# Reading an Interface: A Minibinder Against a Streptomyces WXG100 Protein

The target was a WXG100 family type VII secretion protein from Streptomyces, a small and largely helical protein. Its binding surface posed a mixed chemical problem. Leucines, methionines, alanines and phenylalanines offered greasy packing, but aspartates, asparagines, glutamines and threonines were scattered among them. A binder had to bury oily side chains without stranding the target's polar groups.

The binder was a 91-residue minibinder that laid two helices, joined by a loop, against that surface. Each trial below was compared with the parent sequence, meaning the best design so far. Structures and outcomes alike were computed, not measured, so experiments might disagree.

Target sequence: MADVTLEVQRANAAIDDMVKANTDMVNALTELLSQLGPLKASFSGQTATVYTDFQNQANAAIETMNSQFGMGAQSLKEMVDGQVAGDKRGSGMF

Starting binder sequence: EEEEDDFDPDEEAAALEEILDVSYDRLEEWWDKMRSRFDFLFPRFDDGFEDVPEPFNSYFEAADLMIALLARILREVILEDKEKEAKEKLE

This is the structural model for those sequences.
């Protein structure tokens, strides 16, 4: 029974799901901001101010989501690869 | 009498509200998916979920900020839509 192999496959699948989900969400949020831009003229003075602040913070948040997720996904892939490499080294002599 | 459709300026507010509602629902579904995957990975790597390690702590904080920002904008759009509905009912 290859329970360890299944755990690695599940970990890689979870990482791939997270990468796809992040890409899909960043794209959706970017599209949302693009759709909201032309509609800003429909807002009242106070709502337009809130919208401008929202737009600035949302763009910064999206940049943070992309950069931090990229670093984290790479770290997770290295952790999974390290477990696989460790299994091989544990049996070898490296 | 309600013989005319909604006033044209109000169509933009209603469209914005629907876009924000859909985006909020998608973000909640995405959040549940990401947390489920994260919970699966973290016990495996001994990183307890209580203190999410960087860079994922910053990632989830940014996602939480997006949820809060969407909720605030949705509230503003909803308030304007309700004011317009009240005007329409005055006939």
């Amino acid at each position: 029974m290859a329970d360890v192999t299944l755990e690695v496959q599940r970990a890689n699948a979870a990482i791939d799901d997270m990468v796809k989900a992040n890409t899909d969400m960043v794209n959706a949020l970017t599209e949302l901001l693009s759709q909201l831009g032309p509609l800003k003229a429909s807002f009242s003075g106070q709502t337009a101010t809130v919208y401008t602040d929202f737009q600035n913070q949302a763009n910064a948040a999206i940049e943070t989501m992309n950069s931090q997720f990229g670093m984290g996904a790479q770290s997770l892939k290295e952790m999974v690869d390290g477990q696989v490499a460790g299994d091989k080294r544990g049996s070898g002599m490296f | 009498e309600e013989e005319e459709d909604d006033f044209d300026p109000d169509e933009e507010a209603a469209a914005l509200e629907e876009i924000l509602d859909v985006s909020y629902d998608r973000l909640e579904e995405w959040w549940d998916k990401m947390r489920s995957r994260f919970d699966f990975l973290f016990p495996r790597f001994d990183d307890g979920f209580e203190d999410v390690p960087e860079p994922f702590n910053s990632y989830f904080e940014a996602a939480d900020l997006m949820i809060a920002l969407l909720a605030r904008i949705l509230r503003e759009v909803i308030l304007e839509d309700k004011e317009k509905e009240a005007k329409e009912k005055l006939e």

## The end of helix 1 and the start of the loop

Trial 1 looked at arginine 44 to glutamate, near the end of the binder's helix 1. The predicted call was no change in binding, so the parent sequence stayed. Arg44 had only grazed the target's Gln83, and Glu44 touched nothing reliably. With so little contact to lose, even a reversal of charge probably mattered little.

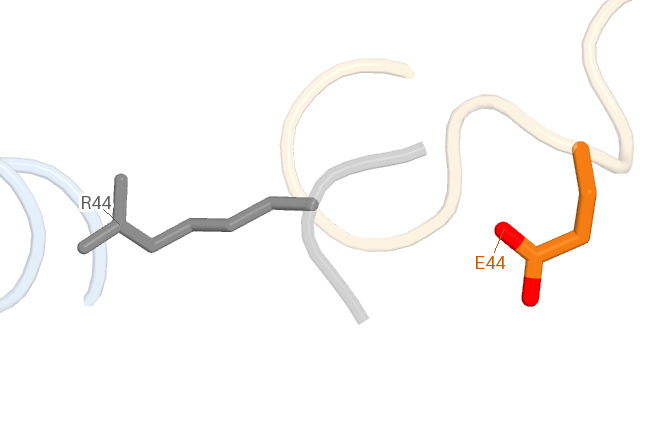
Arginine 44 to glutamate, with the old binder laid onto the new pose; in close-ups the old side chain is gray, the new one orange and target residues blue, though none is near enough to be drawn here. Only one of the repeated predictions is pictured each time, with dashes for its possible hydrogen bonds; the description keeps to bonds found in a majority of the models.

In trial 2, phenylalanine 45 to leucine was engineered into the loop, and the target was predicted to find it an unchanged partner. The parent sequence was kept. Neither Phe45 nor Leu45 made a lasting contact with the target, which probably explains why a smaller greasy side chain was tolerated.

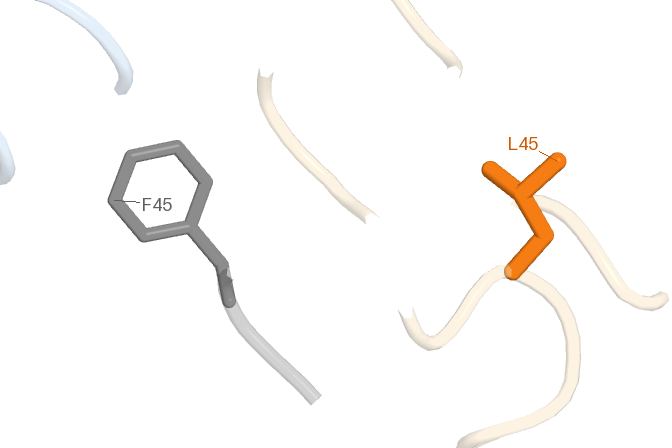
Phenylalanine 45 to leucine, with the old binder laid onto the new pose and no target residue close enough to be drawn.

## Charged and small positions along both helices

Trial 3 took arginine 72 to threonine, on helix 2: by prediction, probably a neutral change, and not carried forward. Arg72 had packed against the target's Val50 and formed a salt bridge with its Asp53. Thr72 did neither. The binder's Met34, Phe38 and Phe56 picked up new contacts with the target's Asn22 and Met18, which may have offset the loss.

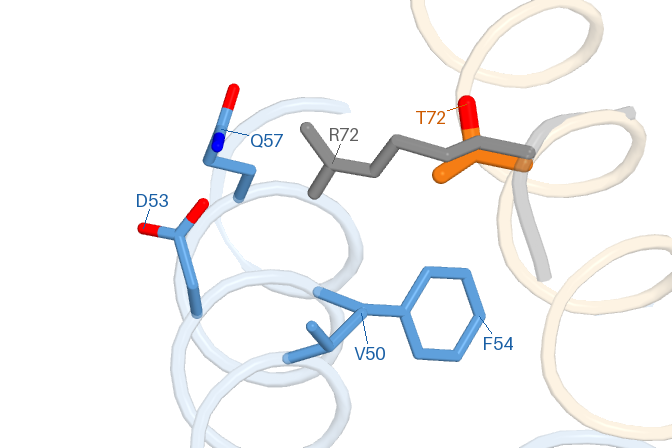
Arginine 72 to threonine, near the target's Val50, Asp53, Phe54 and Gln57.

Trial 4 changed alanine 62 to arginine, in the middle of helix 2. The Arg62 form was predicted to grip the target less tightly, and the parent sequence stood. Ala62 had fitted against the target's Ala61 and Thr64. The model could not place the arginine version reliably, so its contacts cannot be described. A long, charged side chain was plausibly too large for a spot that alanine had filled.

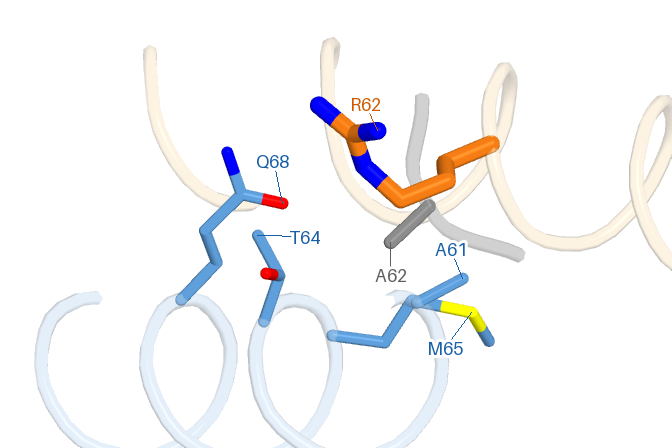
Alanine 62 to arginine, near the target's Ala61, Thr64, Met65 and Gln68.

Trial 5 changed arginine 37 to phenylalanine, on helix 1. It seemed from the predictions that this variant bound the target less strongly than the parent sequence, which was retained. Arg37 had rested on the target's Ala14, Asp17 and Met18 and paired its charge with Asp17. The model again gave no trustworthy placement for the mutant. Phenylalanine carries no charge, so it could not have replaced that salt bridge, a likely part of the cost.

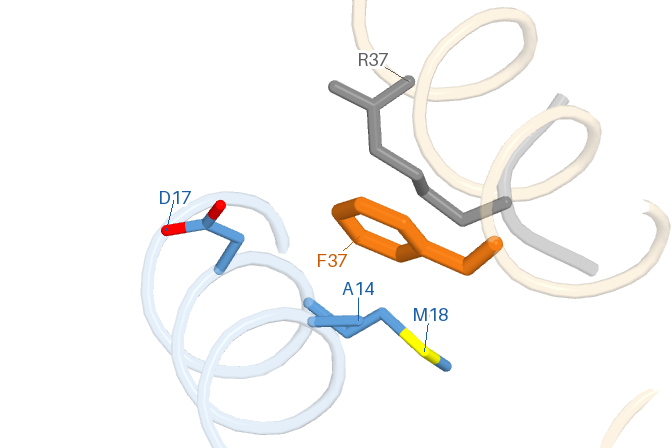
Arginine 37 to phenylalanine, near the target's Ala14, Asp17 and Met18.

## Position 73 on helix 2 and position 30 on helix 1

Trial 6 looked at isoleucine 73 to phenylalanine. The predicted call was better binding, and Phe73 entered the parent sequence. Ile73 had touched the target's Tyr51 and Phe54. Phe73 gave up Phe54 but kept Tyr51 and added Leu36, Phe43, Thr47 and Val50. The larger aromatic side chain probably suited this mostly greasy patch because it could cover more of it.

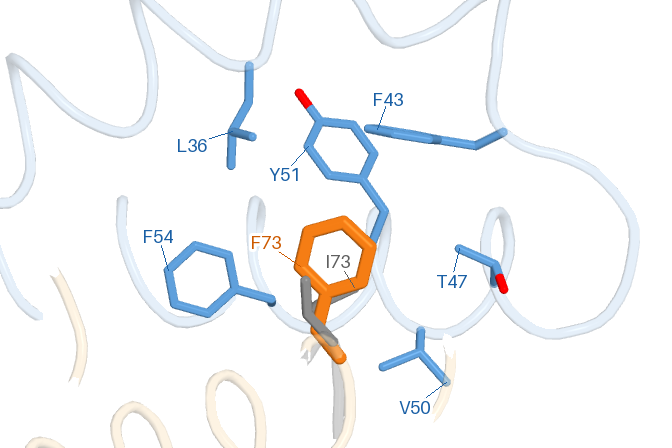
Isoleucine 73 to phenylalanine, near the target's Leu36, Phe43, Thr47, Val50, Tyr51 and Phe54.

Trial 7 engineered tryptophan 30 to asparagine into that parent, and the target was predicted to find it a much tighter partner. Asn30 was carried forward. Trp30 had packed on the target's Ala21, Met25 and Met65, with a hydrogen bond to the backbone of Ala21. Asn30 lost that bond and Met65, kept Ala21 and Met25, and gained Asp24. A small polar side chain may suit the neighborhood of a charged aspartate better than a bulky ring does, although the contacts alone do not account for so large a gain.

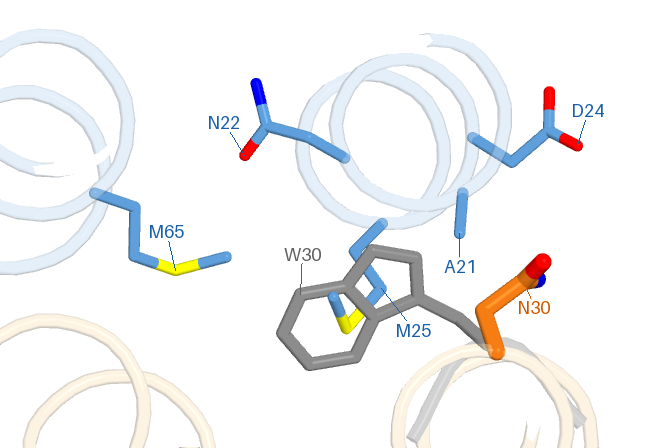
Tryptophan 30 to asparagine, near the target's Ala21, Asn22, Asp24, Met25 and Met65.

## The loop, the buried pair and the outer face

Trial 8 took aspartate 51 to glutamate, in the loop: by prediction, probably a neutral change, and the parent sequence stayed. Neither side chain held any contact with the target. The swap also kept the negative charge, so there was little reason to expect a difference.

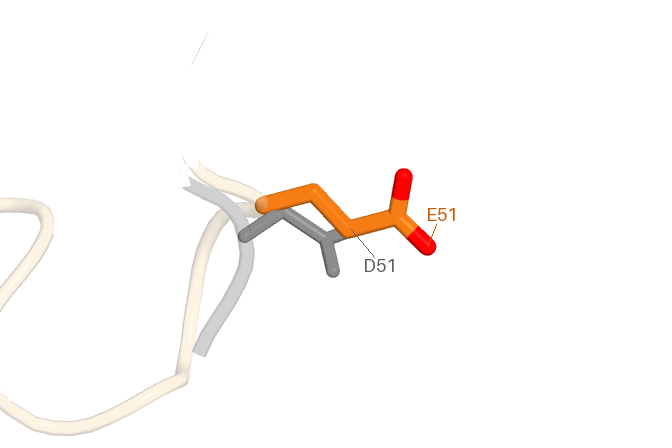
Aspartate 51 to glutamate, with no target residue close enough to be drawn.

Trial 9 combined two mutations, leucine 41 to tyrosine on helix 1 and methionine 66 to phenylalanine on helix 2. The double mutant was predicted to grip the target far less tightly, and neither change was kept. Tyr41 held the target's Ala11 and Ala14 and gained a hydrogen bond to the backbone of Ala11, but lost Leu76. Phe66 kept Leu29 and Ala58 and reached Leu33 and Ile62, but gave up Phe54, Gln57 and Ala61. Poorer packing at either site could have contributed, and this trial cannot say which mattered more.

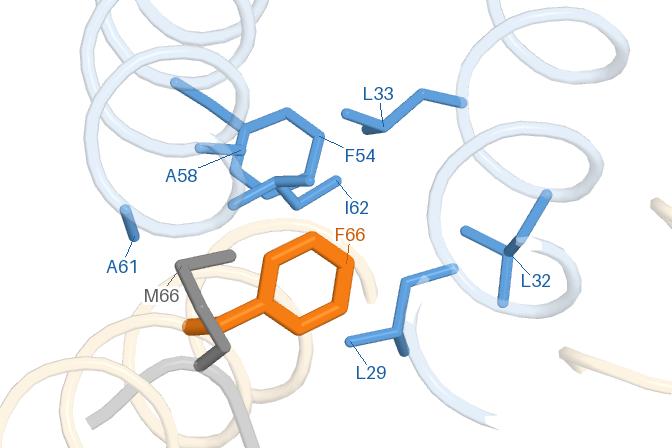
Methionine 66 to phenylalanine, near the target's Leu29, Leu32, Leu33, Phe54, Ala58, Ala61 and Ile62.

Trial 10 changed alanine 13 to leucine, early in helix 1. It seemed from the predictions that this variant bound about as strongly as the parent sequence, which was unchanged. Neither Ala13 nor Leu13 held on to the target. Extra greasy bulk probably gains little where it finds nothing to pack against.

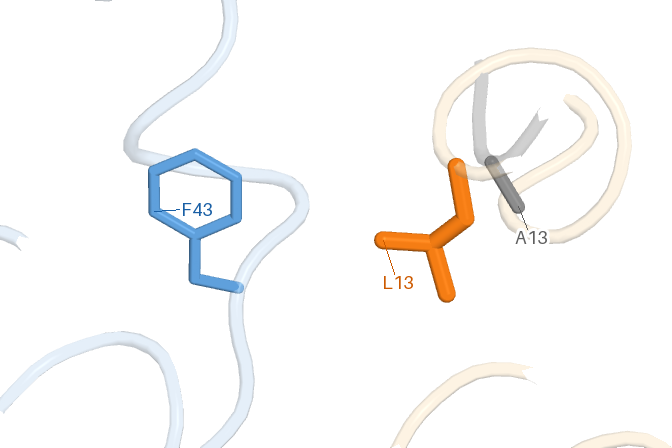
Alanine 13 to leucine, near the target's Phe43.

Trial 11 returned to position 44, this time with arginine 44 to alanine. The predicted call was no effect on binding, and arginine remained. In this parent Arg44 had no dependable contact with the target, and neither did Ala44. Together with the earlier glutamate, this suggested that the position was then contributing little.

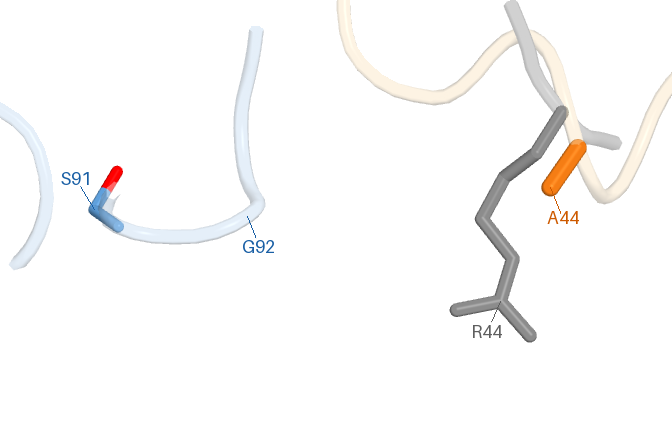
Arginine 44 to alanine, near the target's Ser91 and Gly92.

In trial 12, isoleucine 19 to tryptophan was engineered into helix 1, and the target was predicted to find it an unchanged partner. The parent sequence stayed. Ile19 had touched the target's Gln35, and Trp19 added Leu32 and Leu36. Elsewhere, binder residues Glu12, Met34 and Phe73 each lost a contact with the target, which may have canceled what the larger ring gained.

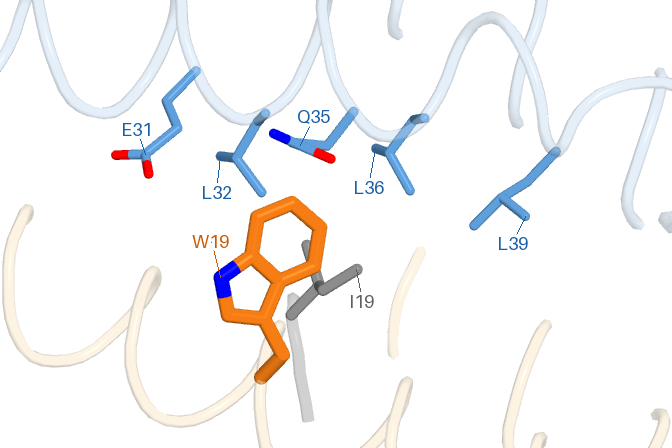
Isoleucine 19 to tryptophan, near the target's Glu31, Leu32, Gln35, Leu36 and Leu39.

## Polar contacts at 30, 76 and 80

Trial 13 paired asparagine 30 to arginine with glutamate 80 to methionine, near the far end of helix 2: by prediction, probably a worse binder, and both were dropped. Arg30 formed a salt bridge with the target's Asp24 and kept Met25, but lost Ala21. Met80 still packed on the target's Thr47, without the hydrogen bond that Glu80 had made. Methionine's side chain is poorly suited to replacing such a bond, which may be part of the cost, but the two effects cannot be separated.

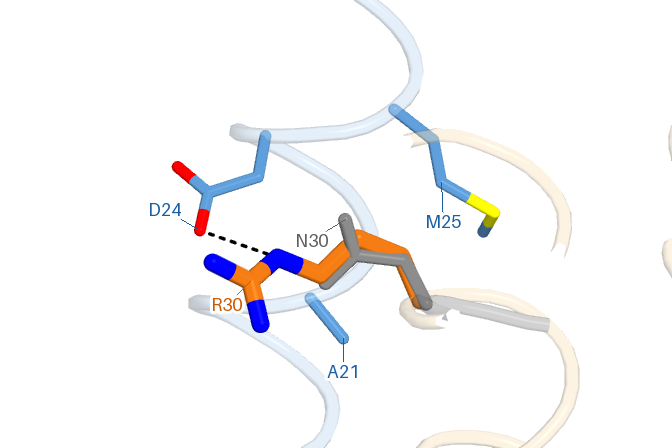
Asparagine 30 to arginine, near the target's Ala21, Asp24 and Met25.

Trial 14 changed lysine 84 to methionine, farther along helix 2. The Met84 form was predicted to grip the target just as tightly, so the parent sequence stood. Neither side chain had a stable partner on the target. Losing a charge there probably cost nothing because the charge was not being used.

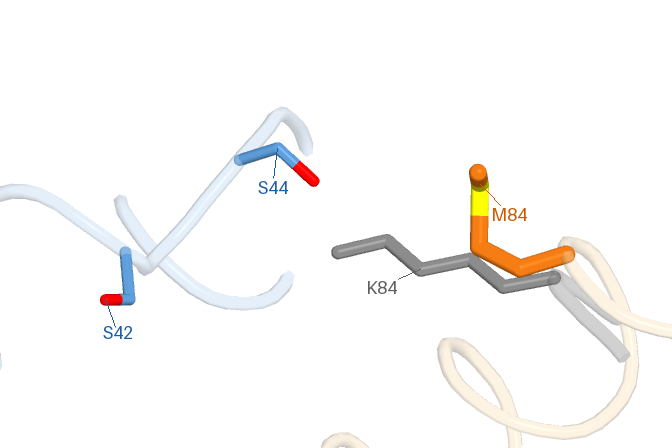
Lysine 84 to methionine, near the target's Ser42 and Ser44.

Trial 15 joined phenylalanine 38 to leucine on helix 1 with glutamate 76 to glutamine on helix 2. It seemed from the predictions that this variant bound the target more strongly than the parent sequence, and both mutations were carried forward. Leu38 kept the target's Met18 and added Leu76. Gln76 kept Val50, added Gln46 and Thr47, and hydrogen-bonded to Thr47. An uncharged amide may suit those polar neighbors better than a carboxylate, but Leu38 could equally have supplied the gain.

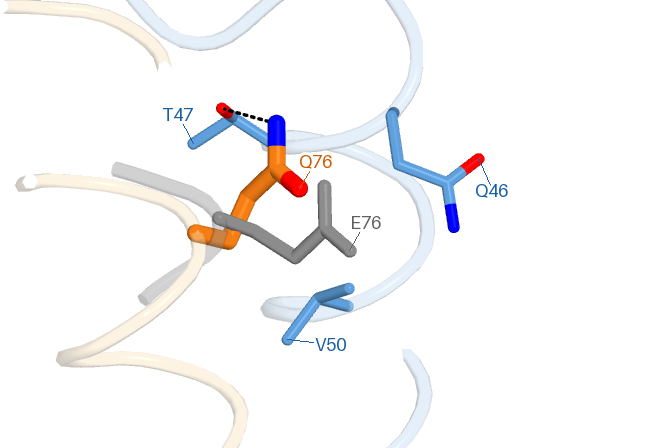
Glutamate 76 to glutamine, near the target's Gln46, Thr47 and Val50.

## The center and far end of helix 2, and the edge of helix 1

Trial 16 looked at methionine 66 to alanine, on its own. The predicted call was much weaker binding, and Met66 stayed. Met66 had packed on the target's Leu29, Phe54, Gln57, Ala58 and Ala61, whereas Ala66 kept only Leu29. Cutting the side chain short probably left much of this greasy pocket unfilled.

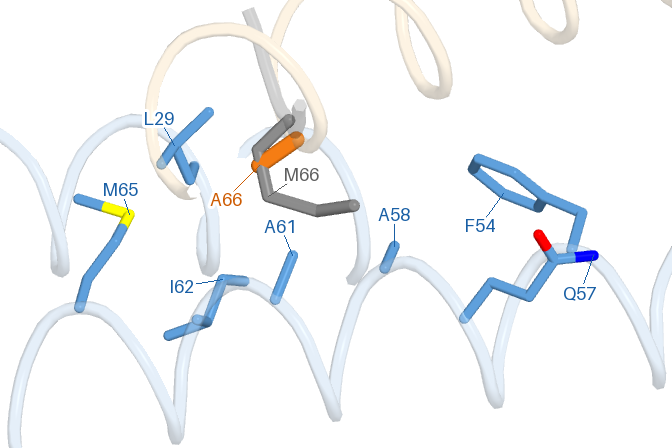
Methionine 66 to alanine, near the target's Leu29, Phe54, Gln57, Ala58, Ala61, Ile62 and Met65.

In trial 17, phenylalanine 40 to tryptophan on helix 1 and tyrosine 59 to asparagine on helix 2 were engineered in together, and the target was predicted to find the result a looser partner. The parent sequence stayed. Trp40 kept the target's Arg10 and Ala14 and added Ala11. Asn59 kept the hydrogen bond to Asn22 and contacts with Met65 and Phe69, but no longer packed on Asn22. The loss of tyrosine's ring is a plausible cause, though the pairing leaves it unproven.

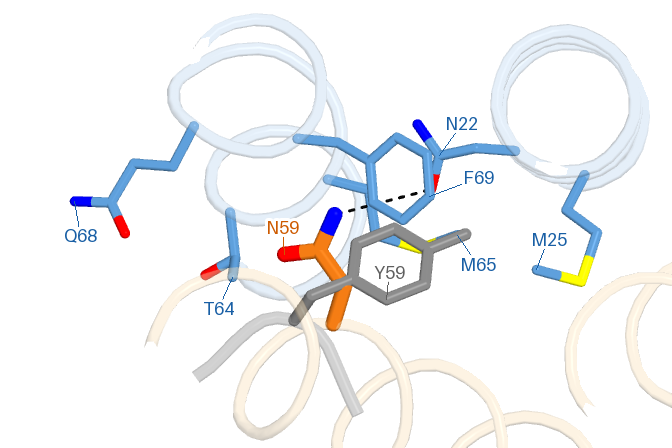
Tyrosine 59 to asparagine, near the target's Asn22, Met25, Thr64, Met65, Gln68 and Phe69.

Trial 18 took glutamate 80 to phenylalanine: by prediction, probably a much worse binder, and it was not kept. Glu80 had hydrogen-bonded to the target's Thr47. Phe80 packed on Gln46 and Thr47 instead, but its side chain could not form an ordinary hydrogen bond there. Greasy bulk beside polar residues was probably a poor exchange.

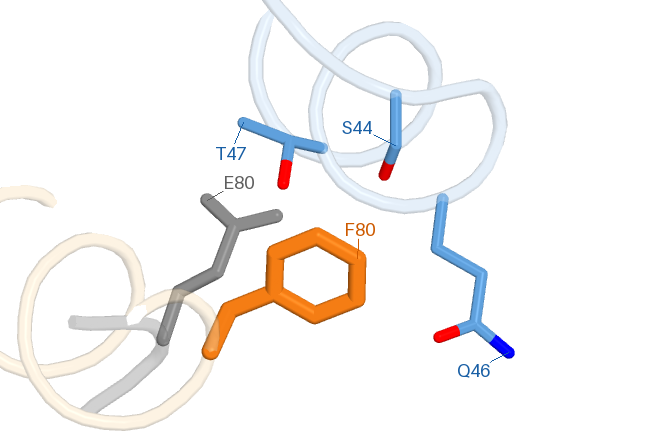
Glutamate 80 to phenylalanine, with the old binder laid onto the new pose, near the target's Ser44, Gln46 and Thr47.

Trial 19 changed serine 23 to threonine, on helix 1. The Thr23 form was predicted to grip the target just as tightly, and Ser23 stayed. Both residues packed on the target's Leu32, and Thr23 added Ala28. One extra methyl group was probably too small a change to matter.

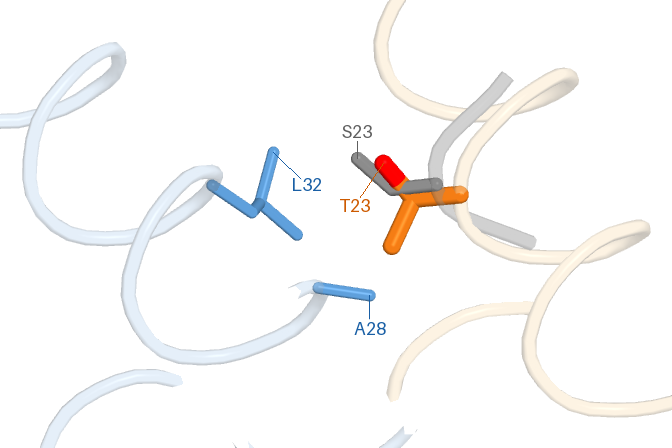
Serine 23 to threonine, near the target's Ala28 and Leu32.

The best design overall was therefore the parent sequence from trial 15, with Asn30, Leu38, Phe73 and Gln76. It was predicted to bind far better than the starting design.

Final binder sequence: EEEEDDFDPDEEAAALEEILDVSYDRLEENWDKMRSRLDFLFPRFDDGFEDVPEPFNSYFEAADLMIALLARFLRQVILEDKEKEAKEKLE

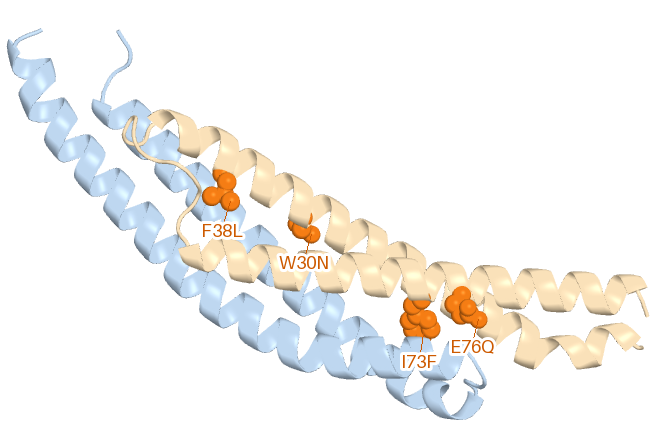
The whole final complex, with the target pale blue, the binder pale orange and the side chains that differ from the start shown as orange spheres.

## What this target wants from a binder

The predictions favor a binder that matches each patch of this surface in kind. On helix 2, position 66 wants methionine: alanine alone was far worse, and phenylalanine was far worse in company with another mutation. Position 73 wants a large aromatic side chain over Leu36, Phe43, Val50 and Tyr51 of the target. Position 62 wants something small, and arginine should be avoided there.

Polar spots need polar partners. Position 30 favored asparagine over tryptophan near the target's Asp24. Arginine there formed a salt bridge yet came with a worse result, though a second mutation clouds that verdict. Position 37 favored arginine, opposite Asp17, over phenylalanine. Position 80 favored glutamate, which hydrogen-bonds to Thr47. Phenylalanine there was far worse, and methionine was part of a losing pair. Glutamine 76 and leucine 38 improved the design together, so their separate worth is unknown. Phe40 and Tyr59 are best left alone until each is tested singly.

Not every contact was worth pursuing. Arg72 could lose its salt bridge, and Ile19 could become a larger ring, without a predicted change. Positions 13, 51 and 84, which lacked steady contacts, tolerated their substitutions too. Position 44 did as well, but in the final model Arg44 pairs with the target's Glu7, so its earlier tolerance may no longer hold. The broader lesson is to judge a mutation by whether its size and polarity suit its neighbors, not by how many neighbors it touches.